User: Which surface of the target, a ThiS family protein from unclassified Methanoregulaceae, does this 90-residue minibinder cover?

Target: MKITVRMFGRFKQQFWDRKEVSVSEGATVMVALEEVISAFQEGRTTLFDDKGQVRNHIILMVNQKRISHAECGSVVLHDGDELAVLPPVAGG

Starting binder: DVPEEVIEAARRVLGKFGLPITVKLKVDPRTGDFRVFVGPRASRETIEKVHPVLLREAKKVAARYNYDADVIPMYEGEGAVVLIVQVTKN

The predicted pose of the binder on its target:
Amino acid sequence: MKITVRMFGRFKQQFWDRKEVSVSEGATVMVALEEVISAFQEGRTTLFDDKGQVRNHIILMVNQKRISHAECGSVVLHDGDELAVLPPVAGG
Amino acid sequence: DVPEEVIEAARRVLGKFGLPITVKLKVDPRTGDFRVFVGPRASRETIEKVHPVLLREAKKVAARYNYDADVIPMYEGEGAVVLIVQVTKN
């Protein structure tokens, strides 16, 4: 199946703005993120911490609905879904 | 400054739709990137009308200072919607 991944802010410079990504049927958000970084080694440290979890302060949305980092392994994607990834912004 | 001008643009746009504004600003001091969470909570229908107008105005303000801007609707909790204005220094 195919989903659309959108990157925002400086992630557009580090990755791209928008890309169609092929994933297996029943893929979770975590699986989709792993696919995004599979061809880009530096992308792993941009998106994931050293424990393999999505970095704090990254905002994830599926079809414009925010999901928590704890949900990444359980939120199932469907064909034509949009996954939005917003970078961390430090400070207050 | 640029964050203040973006917030003012958001006030003008939301005012055109008769919406009060609440804002939360986050700035990355290393890069100069910033994010504005623009309330109030509004229906999805209202947000869909506001979004293209705010996107256009935010990009216009940002471009004057060689920044790039995006506006992203975010639905959370009980279906409430806020607009995220993401601004990146080029």
């Amino acid at each position: 199946m195919k989903i659309t991944v959108r990157m925002f802010g400086r992630f557009k410079q580090q990755f791209w703005d928008r890309k169609e990504v092929s994933v297996s049927e029943g893929a979770t958000v975590m699986v989709a993120l792993e696919e995004v970084i599979s061809a880009f080694q530096e992308g792993r440290t941009t998106l994931f911490d050293d424990k393999g979890q999505v970095r704090n302060h990254i905002i994830l949305m599926v079809n414009q609905k925010r999901i928590s980092h704890a949900e990444c392994g359980s939120v199932v994607l469907h064909d034509g879904d949009e996954l939005a990834v917003l970078p961390p912004v430090a400070g207050g | 400054d640029v964050p203040e001008e973006v917030i003012e643009a958001a006030r003008r746009v939301l005012g055109k739709f008769g919406l009060p504004i609440t804002v939360k600003l986050k700035v990355d001091p290393r890069t100069g990137d910033f994010r504005v969470f623009v309330g109030p909570r509004a229906s999805r229908e209202t947000i869909e009308k506001v979004h293209p107008v705010l996107l256009r105005e935010a990009k216009k303000v940002a471009a004057r200072y060689n920044y790039d801007a995006d506006v992203i609707p975010m639905y959370e909790g009980e279906g409430a919607v806020v607009l995220i204005v993401q601004v990146t220094k080029n």

Model: Its strands cover a hydrophobic patch formed by target Phe8, Ile59, Met61 and Leu86. Around it lie the target's basic Arg10 and Lys12, its Gln64 to Arg66 loop, and its tail from Pro87 onward. All structures and outcomes here are predicted, and none is measured. Each mutant is compared with the parent, the best binder so far.

User: Binder Arg35 touches target Leu86 and Val89 and hydrogen-bonds to the Pro87 backbone; binder Ile72 touches target Phe8 and Met61. How does p.Arg35His with p.Ile72Ala alter the interaction?

Model: The predicted interaction is diminished, so the parent stays. His35 keeps only target Val89, and Ala72 only target Phe8. Shorter side chains probably cover the patch less well, though this pair cannot apportion the blame.

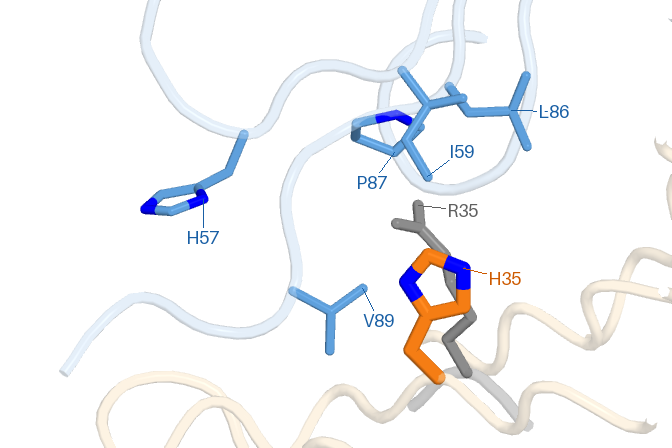
Binder p.Arg35His, old side chain gray and new orange, with target Leu86, Pro87 and Val89 in blue. Here and below, any dashes link polar atoms that lie close in one sampled model; a bond that most other predictions lack is treated as absent in the text.

User: Binder Pro20, in a loop, has no steady target contact, while Phe37 rests against target Ile59. What consequence do p.Pro20Lys and p.Phe37Tyr have?

Model: Modelled binding becomes stronger, and this mutant becomes the parent. Lys20 finds no steady partner, Tyr37 only grazes target Ile59, and the binder's Lys89 backbone gains a hydrogen bond to target Arg10. These contacts do not reveal which mutation helps.

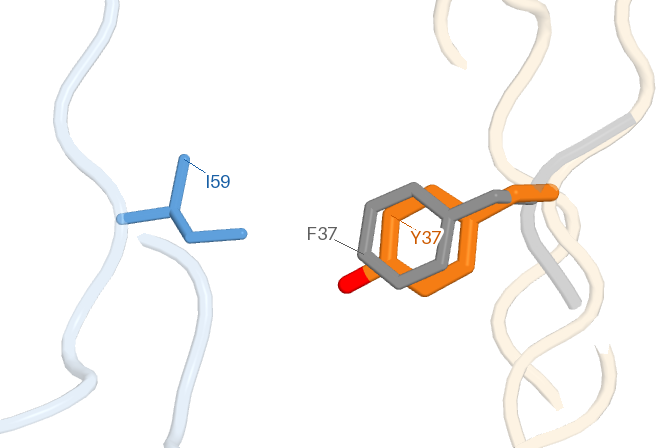
Binder p.Phe37Tyr beside target Ile59.

User: Binder Asp28 touches target Ala90, Pro73 meets target Gln64, and Thr88 meets target Gly9 and Arg10. Do p.Asp28Met, p.Pro73Met and p.Thr88Tyr sacrifice binding strength?

Model: Yes, predicted strength is sacrificed, and all three are dropped. Met28 reaches target Val89, Met73 brushes target Met61 and Gln64, and Tyr88 extends to target Lys12 and Gln13. Binder Asp68 loses its salt bridge to target Lys12, which, with some lost packing, may outweigh the additions.

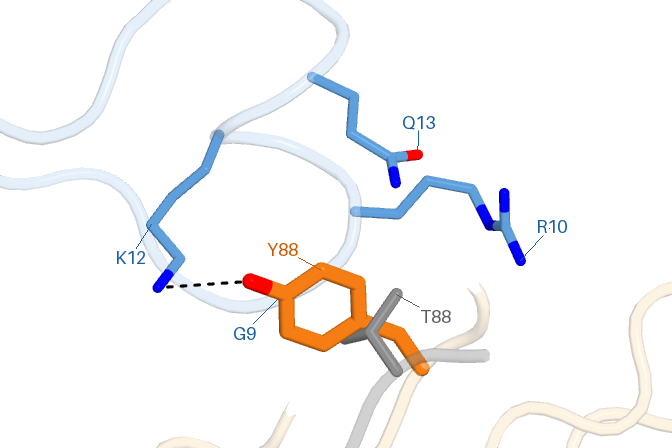
Binder p.Thr88Tyr with target Gly9, Arg10, Lys12 and Gln13.

User: Binder Tyr75 lies against target Gln64 and pairs backbones with it and Arg66. What is the expected outcome of p.Tyr75Phe plus p.Asp28Asn, beside target Ala90?

Model: Probably unchanged binding, so the parent stays. Asn28 moves to target Val89, and Phe75 keeps the tyrosine's contacts. The hydroxyl seems dispensable, as fits hydrogen bonds made by the main chain.

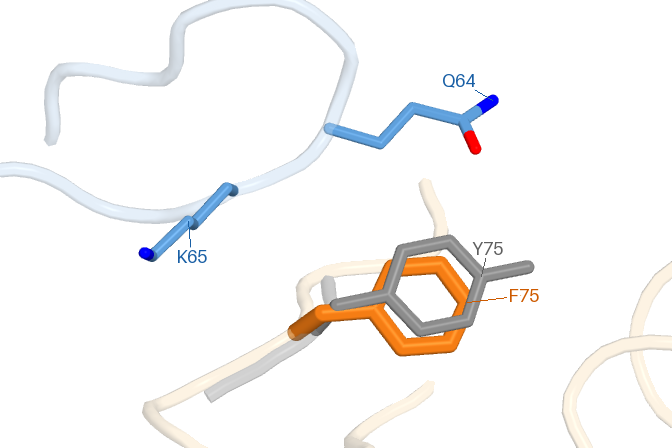
Binder p.Tyr75Phe with target Gln64 and Lys65.

User: Binder Lys26 touches target Val89, Ile84 touches target Leu86, and Asp70 meets target Phe8 while salt-bridging Lys12. Do p.Lys26Asp, p.Asp70Val and p.Ile84Lys favour or disfavour binding?

Model: They strongly disfavour predicted binding and are discarded. The binder sits differently: Asp26 loses contact, Val70 keeps only target Phe8, and Lys84 skims target Val89. Removing a salt bridge and putting charge on the hydrophobic patch could both contribute.

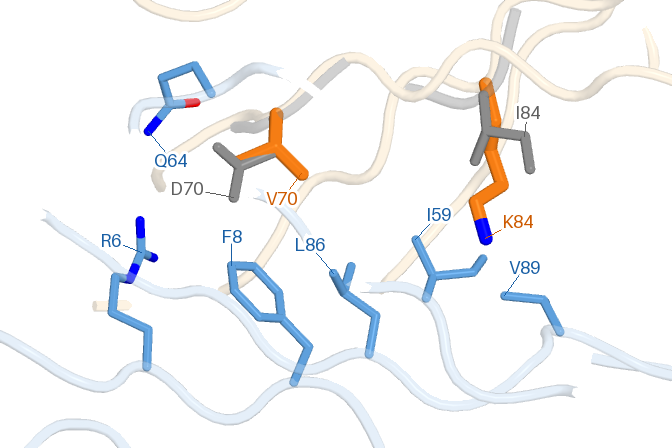
Binder p.Asp70Val and p.Ile84Lys with target Phe8, Leu86 and Val89, the parent overlaid on the mutant's pose.

User: Binder Pro73, in the third strand, contacts target Gln64. Would p.Pro73Val be an affinity-maturing change?

Model: Yes, it matures predicted affinity and joins the parent. Val73 only lightly contacts target Met61 and Gln64, and binder Lys59 no longer sits near the like-charged target Lys12. Valine suits strands better than proline, so the benefit may lie in the backbone.

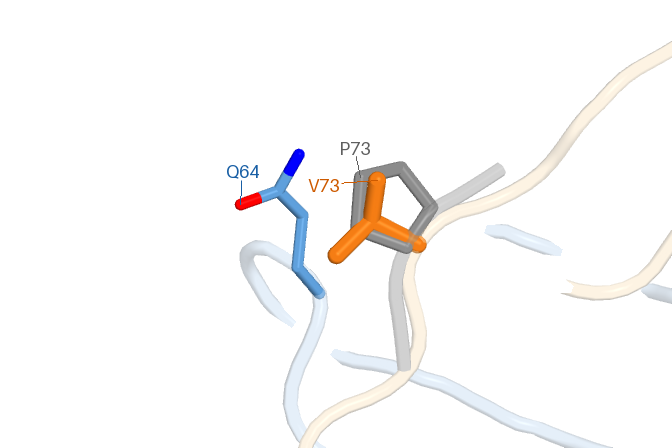
Binder p.Pro73Val beside target Gln64.

User: Binder Ile72 spans target Phe8 and Met61. How does p.Ile72Ala alone alter the interaction?

Model: It leaves the computed interaction essentially unaltered and is not adopted. Ala72 retains target Phe8 but loses Met61, and binder Tyr75 and Glu76 lose their bonds to target Arg66. Bulk at this position appears unnecessary.

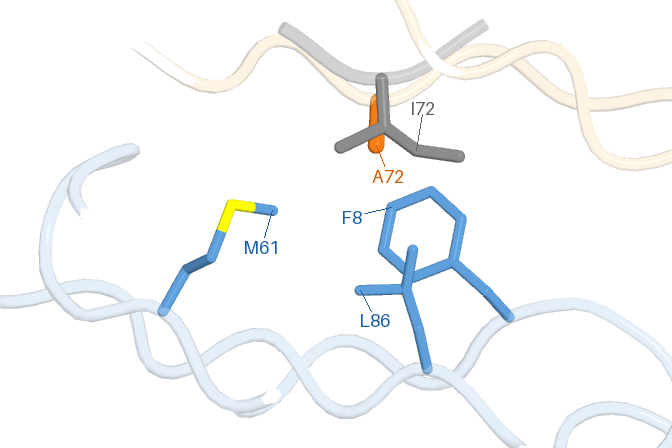
Binder p.Ile72Ala with target Phe8, Met61 and Leu86.

User: Binder Arg35 holds target Leu86, Pro87 and Val89. What consequence does p.Arg35His have by itself?

Model: Predicted binding becomes much weaker, so arginine stays. His35 touches only target Val89, and binder Ile84 also leaves target Leu86. Histidine probably lacks the reach to lie along the hydrophobic residues while donating a hydrogen bond to the tail's backbone.

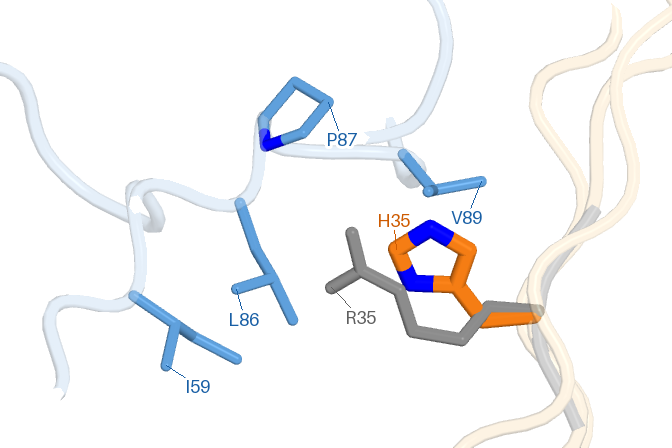
Binder p.Arg35His with target Ile59, Leu86, Pro87 and Val89.

User: Binder Asp33 salt-bridges target Arg10, Arg35 holds the tail, and Gln86 touches target Gly9. Do p.Asp33Gln, p.Arg35Gln and p.Gln86Glu sacrifice strength?

Model: Yes, a great deal of modelled strength, and the parent stands. Gln33 grazes target Gln13, and Gln35 keeps only target Val89. Glu86 engages target Phe8, Gly9 and Lys12, apparently too little to replace the lost salt bridge and the bond to the tail.

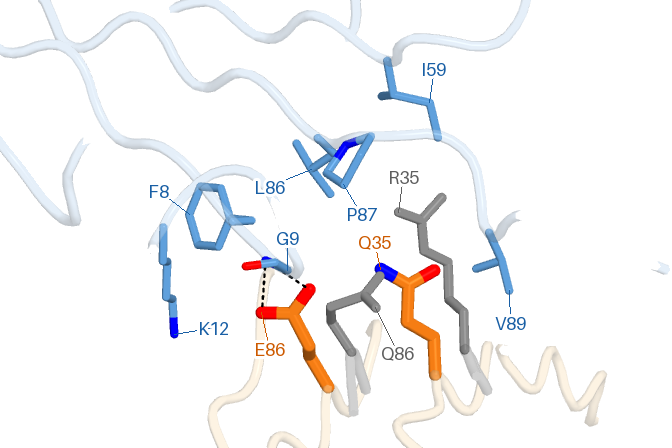
Binder p.Arg35Gln and p.Gln86Glu with target Phe8, Gly9, Lys12 and Val89.

User: Binder Phe34 and Tyr37 just brush target Val89 and Ile59, respectively. What is expected of p.Phe34Trp with p.Tyr37Ile?

Model: Probably greatly diminished binding, so neither is kept. Neither new residue holds a steady contact, binder Lys26 leaves target Val89, and binder Arg35 leaves target Leu86. The original rings may help position the strand carrying Arg35.

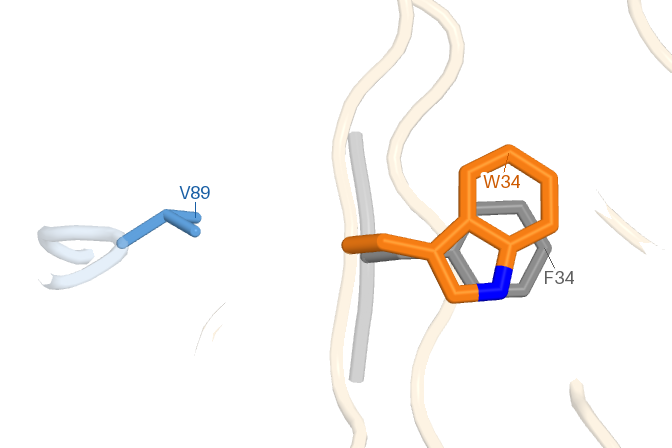
Binder p.Phe34Trp with target Val89.

User: Binder Pro40, in the second strand, and Tyr65, in the second helix, lack steady target contacts; Ile72 touches target Phe8 and Met61. Do p.Pro40Thr, p.Tyr65Phe and p.Ile72Ala favour or disfavour binding?

Model: They favour predicted binding, and all three enter the parent. Ala72 keeps target Phe8, and binder Asp70 gains a salt bridge to target Arg6, though it also nears the acidic Asp17. Since p.Ile72Ala alone is neutral, the gain probably needs at least one of the others, neither of which steadily touches the target.

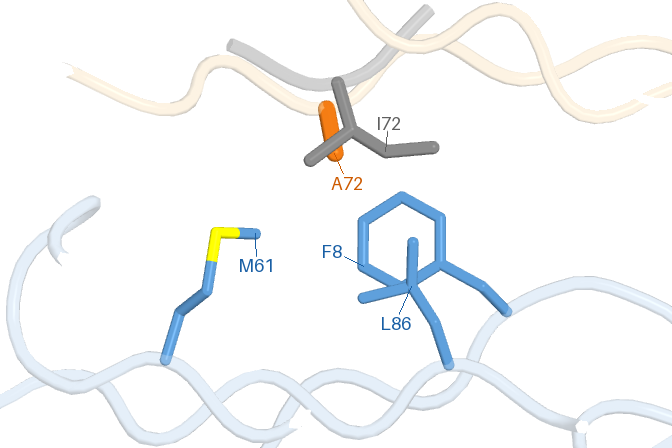
Binder p.Ile72Ala with target Phe8, Met61 and Leu86.

User: Binder Arg35 holds the tail, Asp70 bridges target Arg6 and Lys12, and Val73 skims target Met61 and Gln64. Would p.Arg35Tyr, p.Asp70Ala and p.Val73Ala mature affinity?

Model: No, they severely erode predicted affinity and are dropped. The binder cannot be placed reliably, so its new contacts are unknown. Losing two polar anchors at once is a plausible cause.

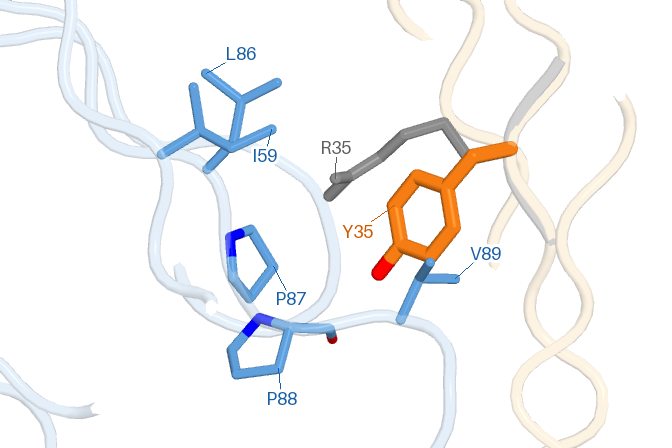
Binder p.Arg35Tyr, overlaid on the parent's pose, with target Leu86, Pro87 and Val89.

User: Besides those salt bridges, binder Asp70 leans on target Phe8. How does p.Asp70Pro alter the interaction?

Model: The modelled interaction is greatly diminished, so aspartate stays. The binder shifts, with Pro70 against target Phe8 and Leu86, and binder Asp33 loses its salt bridge to target Arg10. Proline cannot pair with basic residues and may also distort the strand.

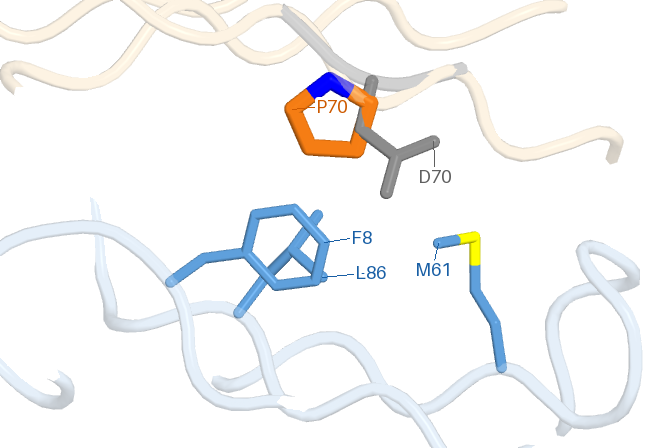
Binder p.Asp70Pro with target Phe8, Met61 and Leu86, the parent overlaid on the mutant's pose.

User: Binder Asp28 lightly contacts target Val89, Ala90 and Gly91. What consequence does p.Asp28Pro have alongside p.Asp70Thr, at the bridge to target Arg6 and Lys12?

Model: Computed binding becomes much weaker, and the parent remains. No dependable arrangement of the complex emerges. Threonine suits strands but is uncharged, which fits a need for acid at binder position 70, although the proline could also be responsible.

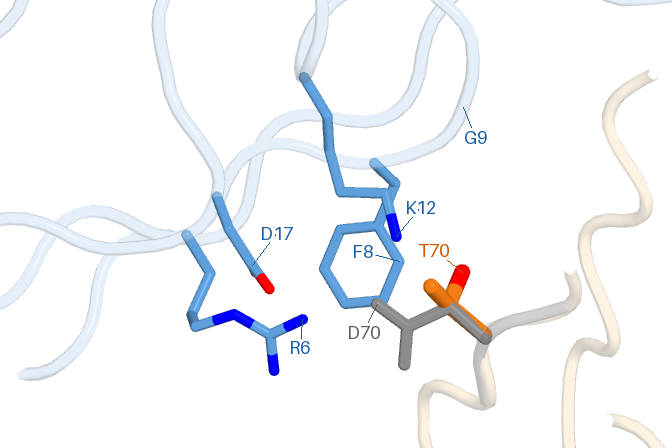
Binder p.Asp70Thr, overlaid on the parent's pose, with target Arg6, Phe8 and Lys12.

User: Binder Asp33 pairs with target Arg10, Phe34 grazes target Val89, and Arg35 grips the tail. Do p.Asp33Glu, p.Phe34Trp and p.Arg35Tyr sacrifice strength?

Model: Yes, predicted strength falls sharply, and none is kept. In a shifted complex, Glu33 and Trp34 lack steady partners, while Tyr35 touches target Val89 and bonds to the Gly9 backbone. Retaining the negative charge seems insufficient to hold target Arg10 when the neighbours also change.

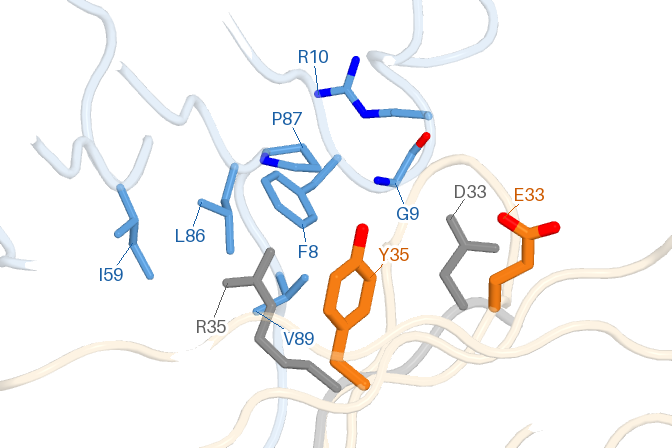
Binder p.Arg35Tyr and p.Asp33Glu with target Gly9, Arg10 and Val89.

User: Binder Val71 makes only glancing contact with target Phe8. What is the expected outcome of p.Val71Tyr?

Model: Probably much diminished binding, so valine stays. The Tyr71 backbone hydrogen-bonds to target Arg6, which loses its salt bridge to binder Asp70. The larger ring may disturb this strand, but the contacts hardly explain so large a loss.

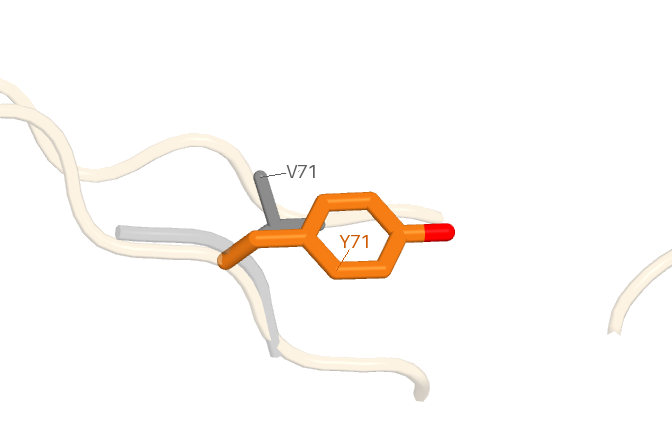
Close-up of binder p.Val71Tyr.

User: Binder Arg35 engages target Leu86, Pro87 and Val89, and Val73 brushes target Met61 and Gln64. Do p.Arg35Ser and p.Val73Ile favour or disfavour binding?

Model: They disfavour modelled binding and are set aside. Ile73 makes the same light contacts as valine, whereas Ser35 scarcely reaches target Val89. The loosened hold on the tail is the likelier cause.

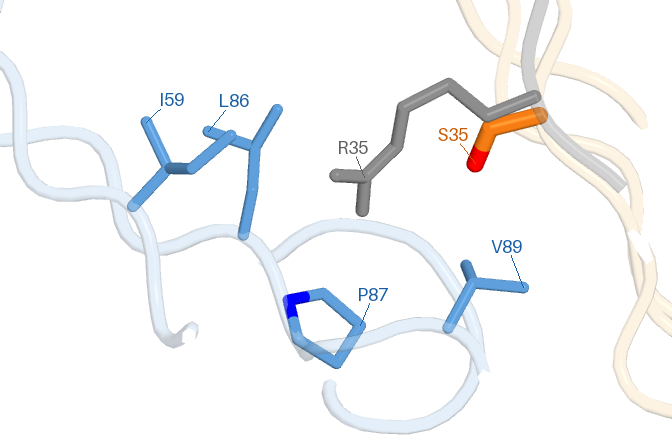
Binder p.Arg35Ser with target Leu86, Pro87 and Val89.

User: Binder Asp28 skims the tail, Asp33 pairs with target Arg10, and Ile84 rests on target Leu86. Would p.Asp28Tyr, p.Asp33Val and p.Ile84Val mature affinity?

Model: No, they heavily erode predicted affinity, and the parent stands. The binder's placement is too uncertain to read contacts from. Valine cannot form the salt bridge to target Arg10, which may matter, but no mutation is isolated.

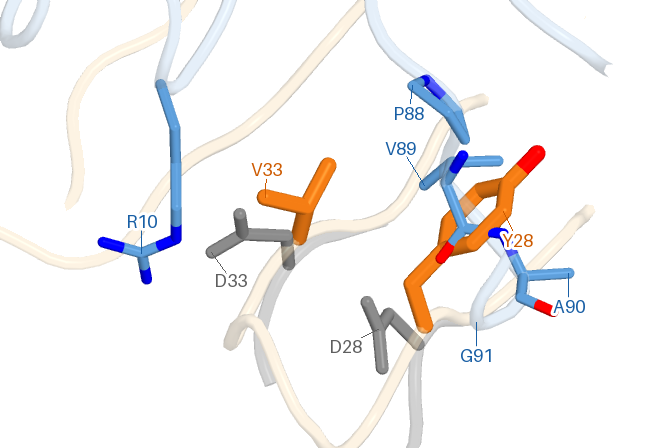
Binder p.Asp28Tyr and p.Asp33Val, overlaid on the parent's pose, with target Arg10, Val89 and Ala90.

User: The binder's Lys89 backbone hydrogen-bonds to target Arg10. How does p.Lys89Arg alter the interaction?

Model: The predicted interaction is about the same, so lysine stays. Arg89 merely grazes target Arg10, suggesting that neither that bond nor the choice of basic side chain matters much.

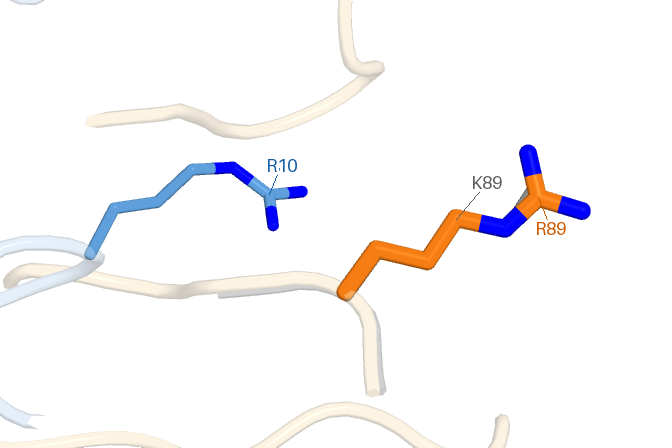
Binder p.Lys89Arg beside target Arg10.

User: Which design is best overall, and what does this target want from a binder?

Model: The best carries p.Pro20Lys, p.Phe37Tyr, p.Pro40Thr, p.Tyr65Phe, p.Ile72Ala and p.Pro73Val. It is predicted to bind far better than the start, with a confidently modelled interface.

Final binder: DVPEEVIEAARRVLGKFGLKITVKLKVDPRTGDFRVYVGTRASRETIEKVHPVLLREAKKVAARFNYDADVAVMYEGEGAVVLIVQVTKN

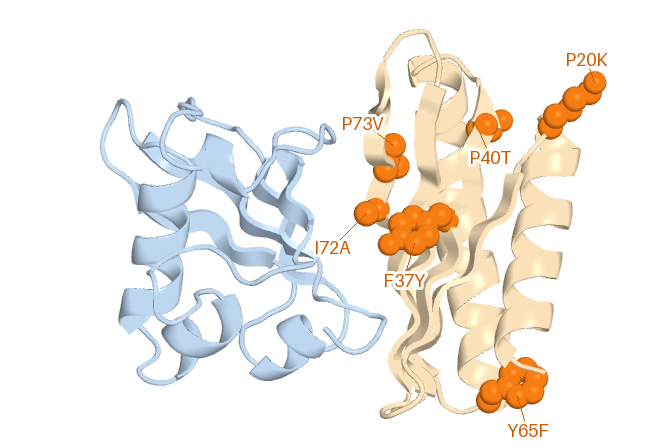
The whole final complex, target pale blue and binder pale orange, with side chains that differ from the start as orange spheres.

The predictions favour charged anchors around a hydrophobic centre. Binder position 35 wants arginine, long enough to lie along target Leu86 and Val89 and bond to the Pro87 backbone. Binder position 70 wants aspartate, facing target Arg6 and Lys12. Binder Asp33 and Asp68 add salt bridges to target Arg10 and Lys12, respectively, though neither is tested alone.

In the centre, binder Ala72, Met74 and Ile84 give nonpolar cover to target Phe8, Met61 and Leu86, with alanine sufficient at 72. Binder position 75 pairs backbones with target Gln64 and accepts tyrosine or phenylalanine, while position 73 does better with valine than proline.

The predictions argue against replacing binder Arg35 or Asp70 and against tyrosine at binder position 71. On the weaker evidence of combined mutations, they also favour keeping binder Phe34 and Tyr37, and keeping charge off binder position 84.